# Editing a helical minibinder against Perkinsus POP5

The target is POP5 from Perkinsus, a protein subunit of the RNA-processing enzymes ribonuclease P and MRP. The sequence used may be just one domain of it.

Target sequence: MAGRVSSRYLVLELQPADGQSSIANVIKTSLEKEVRAAIHTNFGDYGAAMIGQVTKVAEVVDITPRRVIAVIKTPAFHTEDCVGSLDTSLRSVKVGSGREMPIKFRVVAIVGSAPNVRKRILYYMVEGLGVADEKKLKTISERLDTLT

Starting binder, 71 residues: SREARRRRLERQLAANQALAAALEPKVEAARRRNGPGGGSEAEQAEEESLVYRHKMARNRIVLLQVLLADL

Here is the predicted structure of the unmutated complex.
């Protein structure tokens, strides 16, 4: 069944709303709940069933304590609805301490495959952000290599 | 074309490998000159610049290897 529906990966950059607070260690399952709640708020029970249940947070990686990449996998047909729901309703994330942290986000890329997610994030880290930490780059590359 | 893209990426990889190799002895020399206490402000800035450029060349190699493997 999973192979019948084309997926898209939303590559989101999360930053603290205050520009200063740490949002490292976003709790993946909590973010997934917030994404699904955003979809439910914007599309009701129908959207929760058709979009929310098949939308998931595939990965979360910390580039810095104030810059976190979240990868959201959603059906290709519903990509715009998912982005719109997040724009309207995604305002905070829960981090490892249990705190709810206000955030802002932007869509860095929308890509059609897991290998392209890895390439796009690594490209962004090196060419966009100038990340010089080789250990961090390799660690994140290895985590993204397991993405499905 | 895919072949043209491969050749371009391979040239970029070779260039960054050469750059990293050229920077490595310069970083080492700057560190020896400055020692644990560091040199003047200008000498410390030069060392920091060389270290950054070396690290970035190395990270571009990692990126290019990923791009080539997935081509």
């Amino acid at each position: 069944m999973a192979g019948r529906v084309s997926s898209r990966y939303l590559v989101l950059e999360l930053q603290p709303a205050d520009g200063q607070s740490s949002i490292a260690n976003v709790i993946k399952t909590s973010l997934e709940k917030e994404v699904r709640a955003a979809i439910h708020t914007n599309f009701g029970d129908y959207g929760a069933a058709m979009i929310g249940q098949v939308t998931k947070v595939a990965e979360v990686v910390d580039i810095t304590p104030r810059r976190v990449i979240a990868v959201i996998k959603t059906p290709a047909f519903h990509t715009e609805d998912c982005v719109g729901s997040l724009d309207t309703s995604l305002r905070s994330v829960k981090v490892g301490s249990g705190r709810e942290m206000p955030i802002k986000f932007r869509v860095v890329a929308i890509v059609g495959s897991a290998p392209n997610v890895r390439k796009r994030i690594l490209y962004y880290m090196v060419e966009g952000l100038g990340v010089a930490d080789e250990k961090k780059l390799k660690t994140i590359s290895e985590r993204l290599d397991t993405l499905t | 074309s895919r072949e043209a893209r491969r050749r371009r990426l391979e040239r970029q990889l070779a260039a960054n490998q050469a750059l990293a190799a050229a920077l490595e002895p310069k970083v080492e020399a700057a560190r020896r000159r400055n020692g644990p206490g560091g040199g003047s402000e200008a000498e410390q800035a030069e060392e920091e610049s060389l270290v950054y450029r070396h690290k970035m060349a190395r990270n571009r190699i990692v990126l290019l290897q990923v791009l080539l493997a997935d081509l």

The site runs along a target helix bearing R118, K119, L122, Y123, V126 and E127, through a loop from G130 to D133, and into the next helix at E134 and L137. The binder meets it with its second helix, from Y52 to D70.

Nothing here is measured in a lab: both the structures and the verdict on each edit come from computer prediction. Each design is made from the running best and compared with it.

## The middle and C-terminal end of the binding helix

The first design combines R58->Q and L63->F. The binder's R58 forms a salt bridge with the target's E134, while L63 sits against the target's L122, Y123 and V126. The result is a large predicted loss, with no reliable placement of the binder. The missing charge or the bulkier ring could be responsible, and this pair cannot separate them.

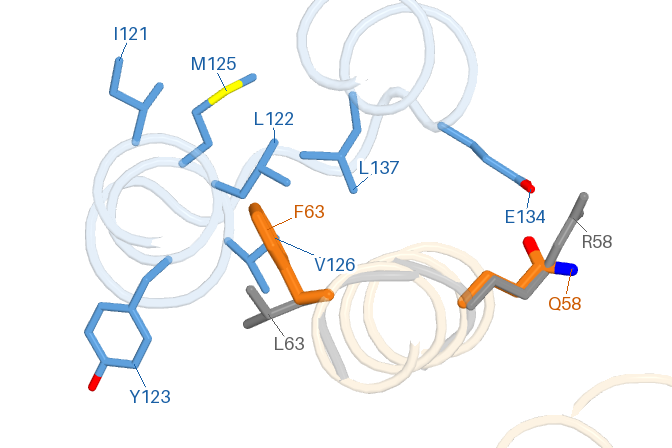
R58->Q and L63->F near L122, Y123, V126 and E134, with old side chains in gray, new ones in orange and target residues in blue. Dashes in these pictures mark polar contacts in a single prediction; the description keeps to bonds found in a majority of the models.

Next is D70->N, near the binder's C-terminus, where the aspartate lies against the target's K119 and forms a salt bridge with it. This gives a large predicted loss and no dependable pose. Asparagine is nearly the same shape but neutral, so the negative charge is probably what matters.

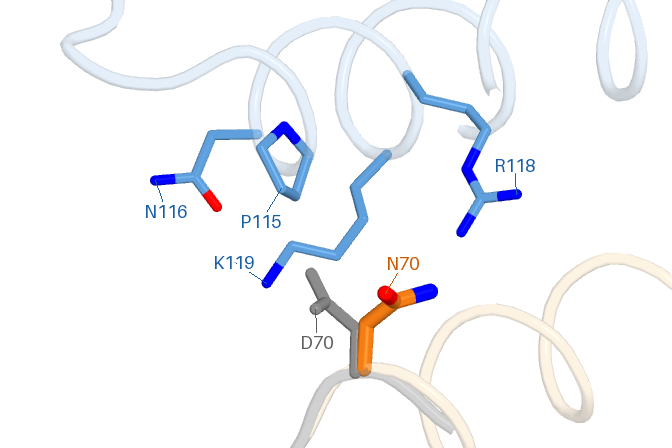
D70->N with the target's N116, R118 and K119.

A18->R changes a residue in the binder's first helix that makes no steady contact with the target. The prediction is essentially unchanged, and the edit is not kept. The arginine finds no steady partner either, as expected away from the interface, although a salt bridge appears between the binder's D70 and the target's R118.

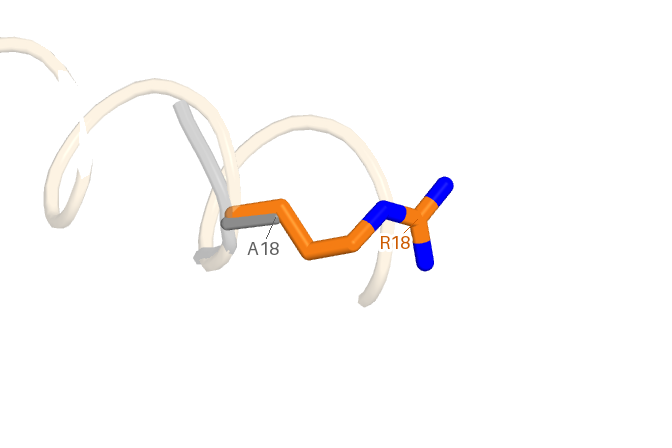
A18->R, with no target residue close enough to be drawn.

Another design pairs R60->Y with L63->F. The binder's R60 forms a salt bridge with the target's E127, next to the patch of L122, Y123 and V126 that L63 covers. A large predicted loss follows, and the binding mode becomes uncertain. Both designs containing F63 fare badly, which suggests crowding, but each also gives up a salt bridge.

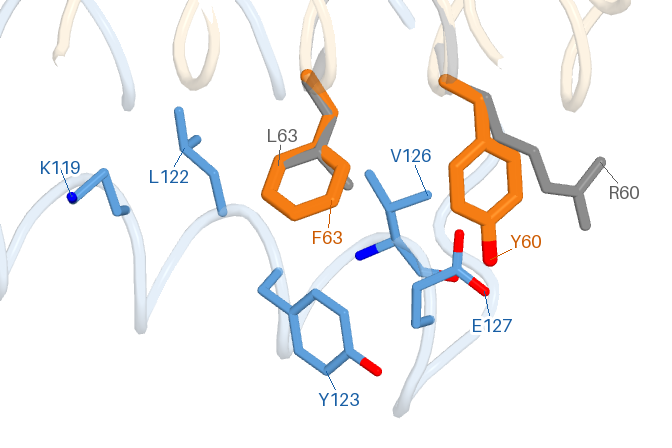
R60->Y and L63->F beside the target's L122, Y123, V126 and E127.

A18->R returns together with L67->F. A18 has no steady target contact, and L67 rests on the target's K119. This is a predicted gain, and the design becomes the running best with both edits. F67 keeps the K119 contact and also reaches the target's Y123, while R18 stays out of the interface. Since A18->R alone makes no real difference, the credit probably goes to the ring, which can cover both the lysine's hydrocarbon stem and the neighboring tyrosine.

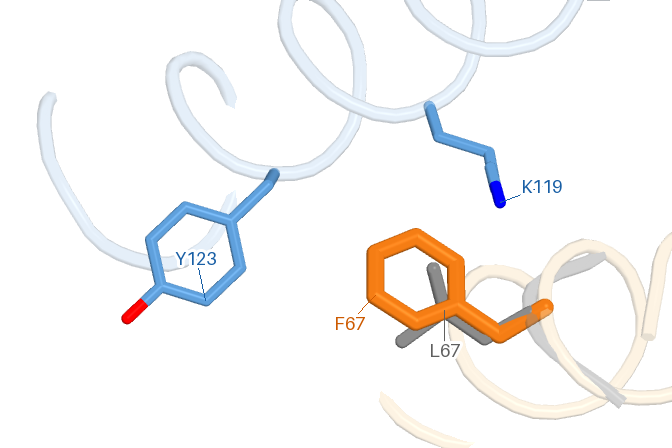
L67->F with the target's K119 and Y123.

D70->Q replaces the aspartate that rests against the target's K119 in the running best. It comes out as a predicted loss. The binder shifts, with Q70 hydrogen bonding to the target's R118 and S141, and V62 and V66 picking up the target's E134 and K138, respectively. At the other end, the binder's N59 gains contact with A132, but Y52 and K55 let go of the target loop. As with asparagine, a neutral amide seems a poor stand-in for an acid that can hold this end near K119.

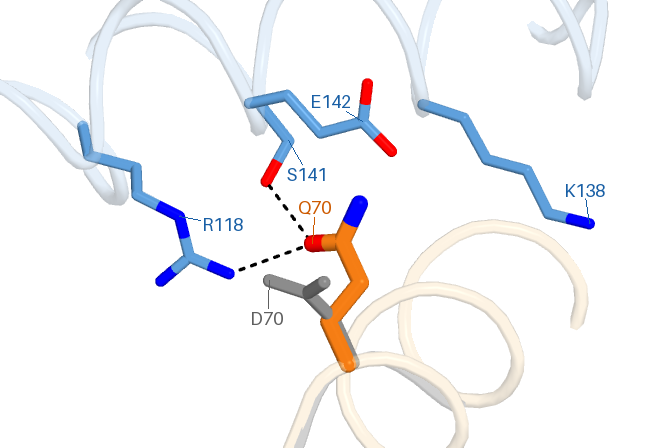
D70->Q with the target's R118, K138, S141 and E142.

V62->T and L63->A come together. V62 touches the target's L137 and K138, and L63 covers L122, Y123 and V126. The predicted loss is large, with no trustworthy complex. Both edits reduce the helix's hydrophobic surface, one by adding a hydroxyl and the other by trimming the side chain, so either could contribute.

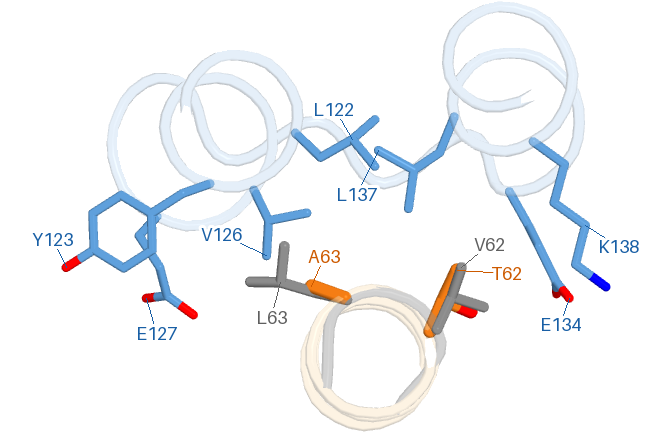
V62->T and L63->A facing the target's L122, Y123, V126, L137 and K138.

Y52->E and D70->G alter opposite ends of the interface. Y52 hydrogen bonds to the backbone of the target's G130 and leans on A132, while D70 lies against K119. Together they bring a large predicted loss and leave the binder without a clear position. Glutamate lacks the tyrosine's ring and reach, and glycine removes the acid while favoring helix fraying. Their shares of the loss are unknown.

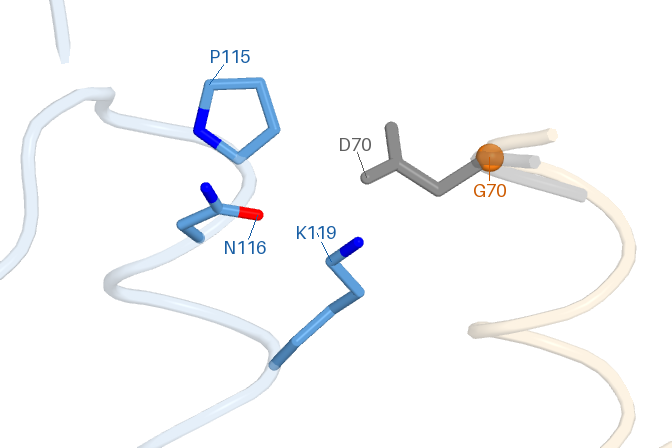
D70->G near the target's P115, N116 and K119.

## The loop edge and the hydrophobic patch

M56->L edits a methionine that spreads across the target's V126, G130 and A132. The outcome is a predicted gain, and L56 joins the running best. Leucine touches only G130, the binder's N59 settles against A132, and V62 loses its contact with K138. These contacts do not readily explain the gain. Perhaps a less flexible side chain that is still sizable and hydrophobic suits the start of the loop better.

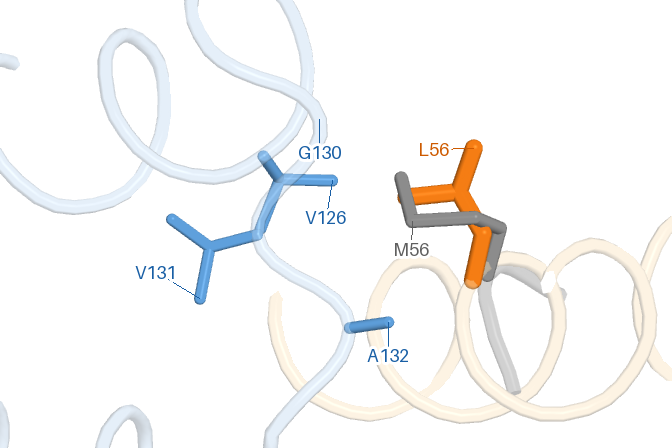
M56->L with the target's V126, G130, V131 and A132.

The next design carries R60->L and F67->Y. R60 pairs with the target's E127, and F67 lies across K119 and Y123. Here the prediction is a large loss, with no convincing pose. Leucine cannot form the salt bridge, and tyrosine adds a hydroxyl that may lack room or a partner. Neither edit can be blamed individually.

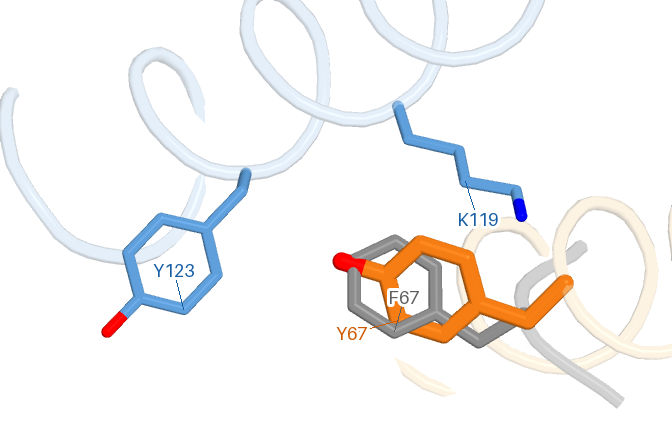
F67->Y beside the target's K119 and Y123.

L63->A now appears alone, shortening the side chain that meets the target's L122, Y123 and V126. It produces a large predicted loss, and the binder has no well-defined placement. A methyl group presumably leaves this hydrophobic patch poorly covered. The edit could therefore account for the earlier loss alongside V62->T, leaving the effect of threonine unresolved.

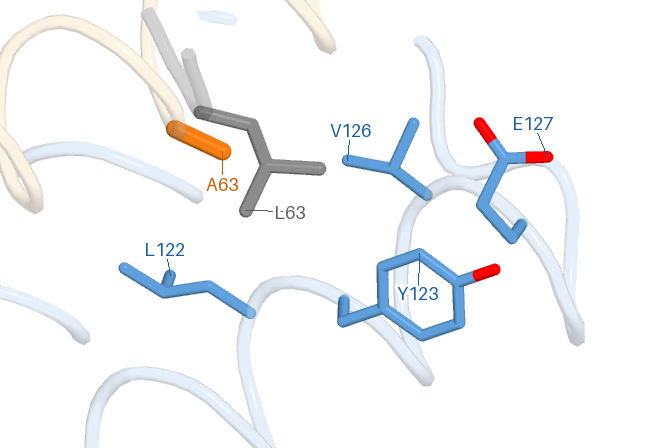
L63->A opposite the target's L122, Y123, V126 and E127.

Y52->F removes just the hydroxyl from the tyrosine that bonds to the backbone of the target's G130 and rests on A132. The design shows a large predicted loss and no reliable pose. With the ring preserved, the hydrogen bond is the likely missing piece. Glycine has no side chain, so the loop's backbone is accessible here, and the hydroxyl may use it to fix the binder's position.

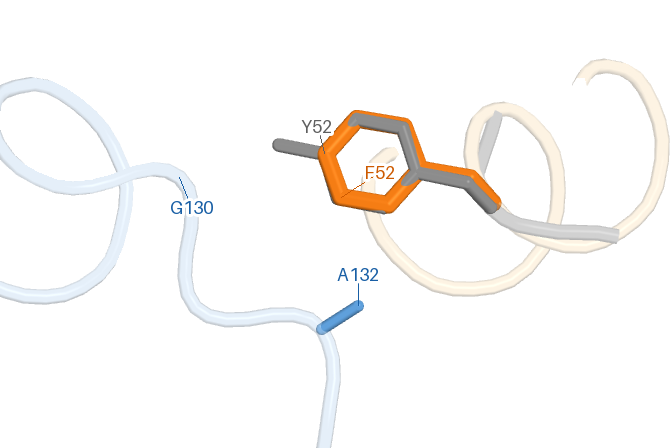
Y52->F with the target's G130 and A132.

F67->W enlarges the ring lying against the target's K119 and Y123. A large loss is predicted, and the arrangement of the complex is uncertain. Given that phenylalanine appears to improve on leucine, the spot seems to welcome a ring of limited size, with tryptophan too wide or the wrong shape.

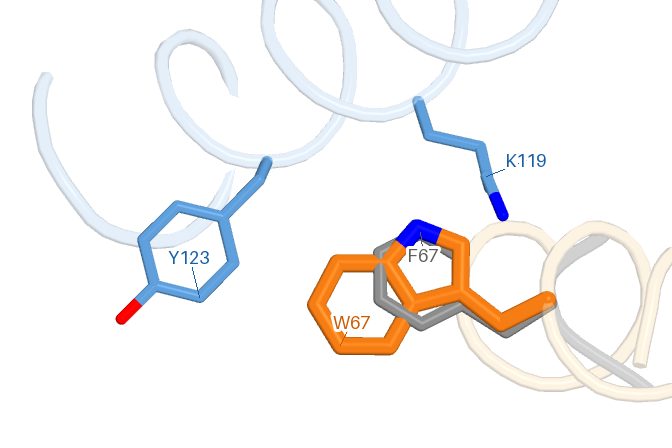
F67->W next to the target's K119 and Y123.

## The loop backbone and the flanking glutamates

N59->M replaces an asparagine that hydrogen bonds to the backbone of the target's V131 and A132 and also touches A132 and L137. This too is a large predicted loss. Methionine makes contact with V126, A132, E134 and L137, but the backbone bonds are gone, as is a salt bridge between the binder's D70 and the target's K119. Broader contact apparently cannot make up for leaving the loop's polar groups without a partner.

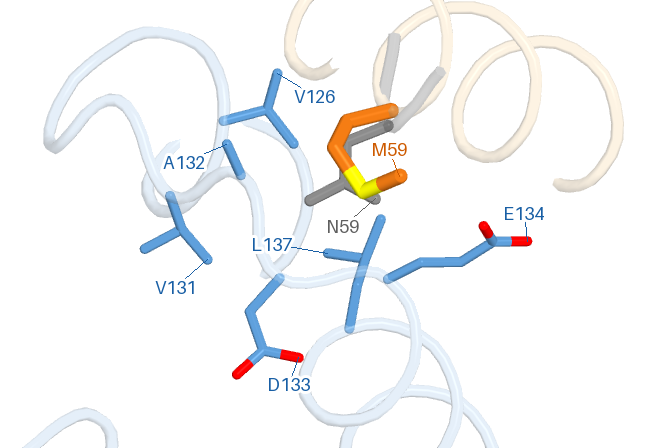
N59->M among the target's V126, V131, A132, E134 and L137.

L56->A cuts back the leucine that sits on the target's G130. It leads to a large predicted loss, with no settled pose. Alanine is good for helices, so lost reach is the likelier cause: methionine and leucine both extend to the loop, and a methyl group probably falls short.

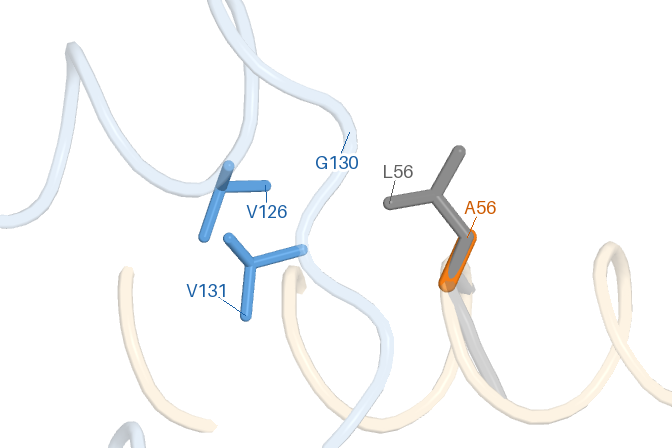
L56->A near the target's V126, G130 and V131.

R58->E and R60->E reverse the charges of the arginines that pair with the target's E134 and E127, respectively. The pair gives a large predicted loss and no credible placement. Acids now sit where they would face acids, so repulsion is a reasonable explanation, though it is unclear which position matters more.

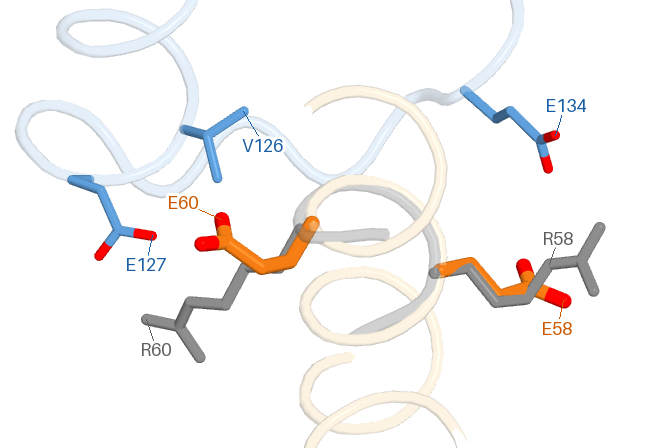
R58->E and R60->E with the target's V126, E127 and E134.

N59->E puts an acid in place of the amide that bonds to the backbone of the target's V131 and A132 and touches L137. The predicted loss is large, and no pose can be trusted. An amide both donates and accepts hydrogen bonds, whereas a charged carboxylate only accepts them. Glutamate is also longer and brings negative charge close to the target's D133 and E134.

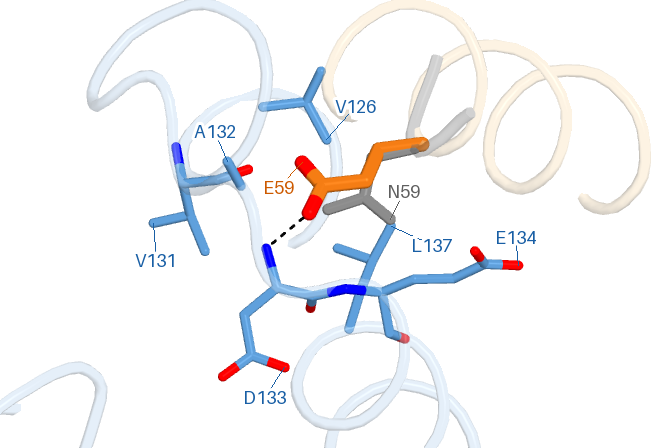
N59->E with the target's V131, A132, D133, E134 and L137.

N59->D comes with L63->E, changing both the residue bonded to the target's loop backbone and the one covering L122, Y123 and V126. Again there is a large predicted loss without a clear binding mode. Aspartate keeps asparagine's size but loses its donor, and glutamate would place a charge on a hydrophobic patch. Either might be enough.

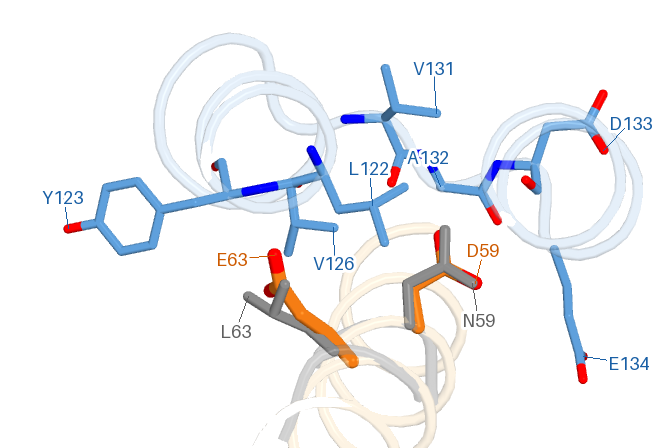
N59->D and L63->E near the target's L122, Y123, V126, V131 and A132.

K55->G removes the side chain of a lysine that leans on the target's A132. The design earns a predicted gain and becomes the running best. G55 only grazes A132 and E134, while the binder's R58 now lies against E134 in addition to its salt bridge. N59 gives up its contacts with A132 and hydrogen bonds to the backbone of D133 instead. Glycine usually destabilizes a helix, so the benefit may come from making room for the loop to settle against these neighbors.

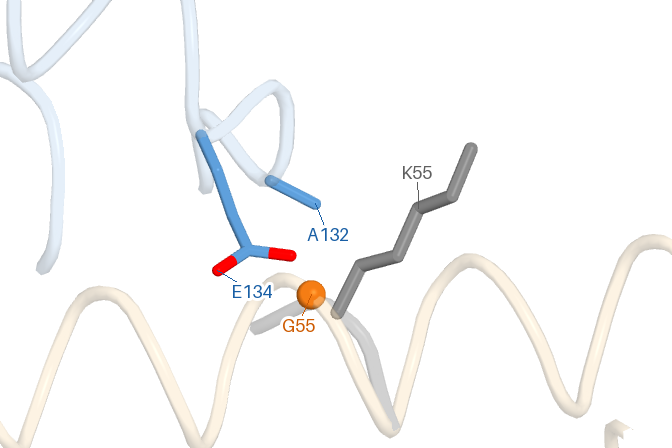
K55->G beside the target's A132 and E134.

## What POP5 wants from a binder

That last design is the best overall, carrying A18->R, K55->G, M56->L and L67->F. It represents a large predicted gain over the start, and its interface is modelled with confidence.

Final binder: SREARRRRLERQLAANQRLAAALEPKVEAARRRNGPGGGSEAEQAEEESLVYRHGLARNRIVLLQVFLADL

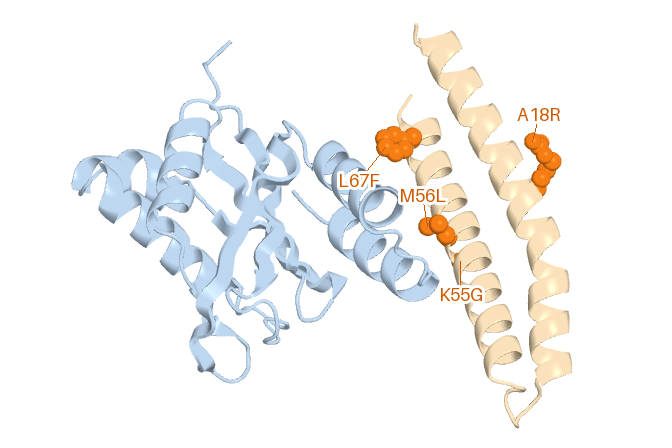
The whole final complex, with the target in pale blue, the binder in pale orange and the side chains that differ from the start as orange spheres.

At the target's loop, the predictions favor precise backbone hydrogen bonds: a tyrosine hydroxyl at binder position 52 for G130, and an asparagine at 59 for V131 and D133. Between them, leucine is favored at 56 and glycine over lysine at 55.

Along the target's helices, they favor leucine at binder position 63 against L122, Y123 and V126, phenylalanine at 67 against K119 and Y123, and aspartate at 70 for K119. The binder's R58 and R60 complement E134 and E127, and its V62 and V66 touch L137 and K119, though none of these is tested alone. R18 appears to be a passenger.

The predictions argue against dropping the hydroxyl at 52, shrinking 56 or 63 to alanine, putting methionine or an acid at 59, enlarging 67 to tryptophan, neutralizing 70, or making both 58 and 60 acidic.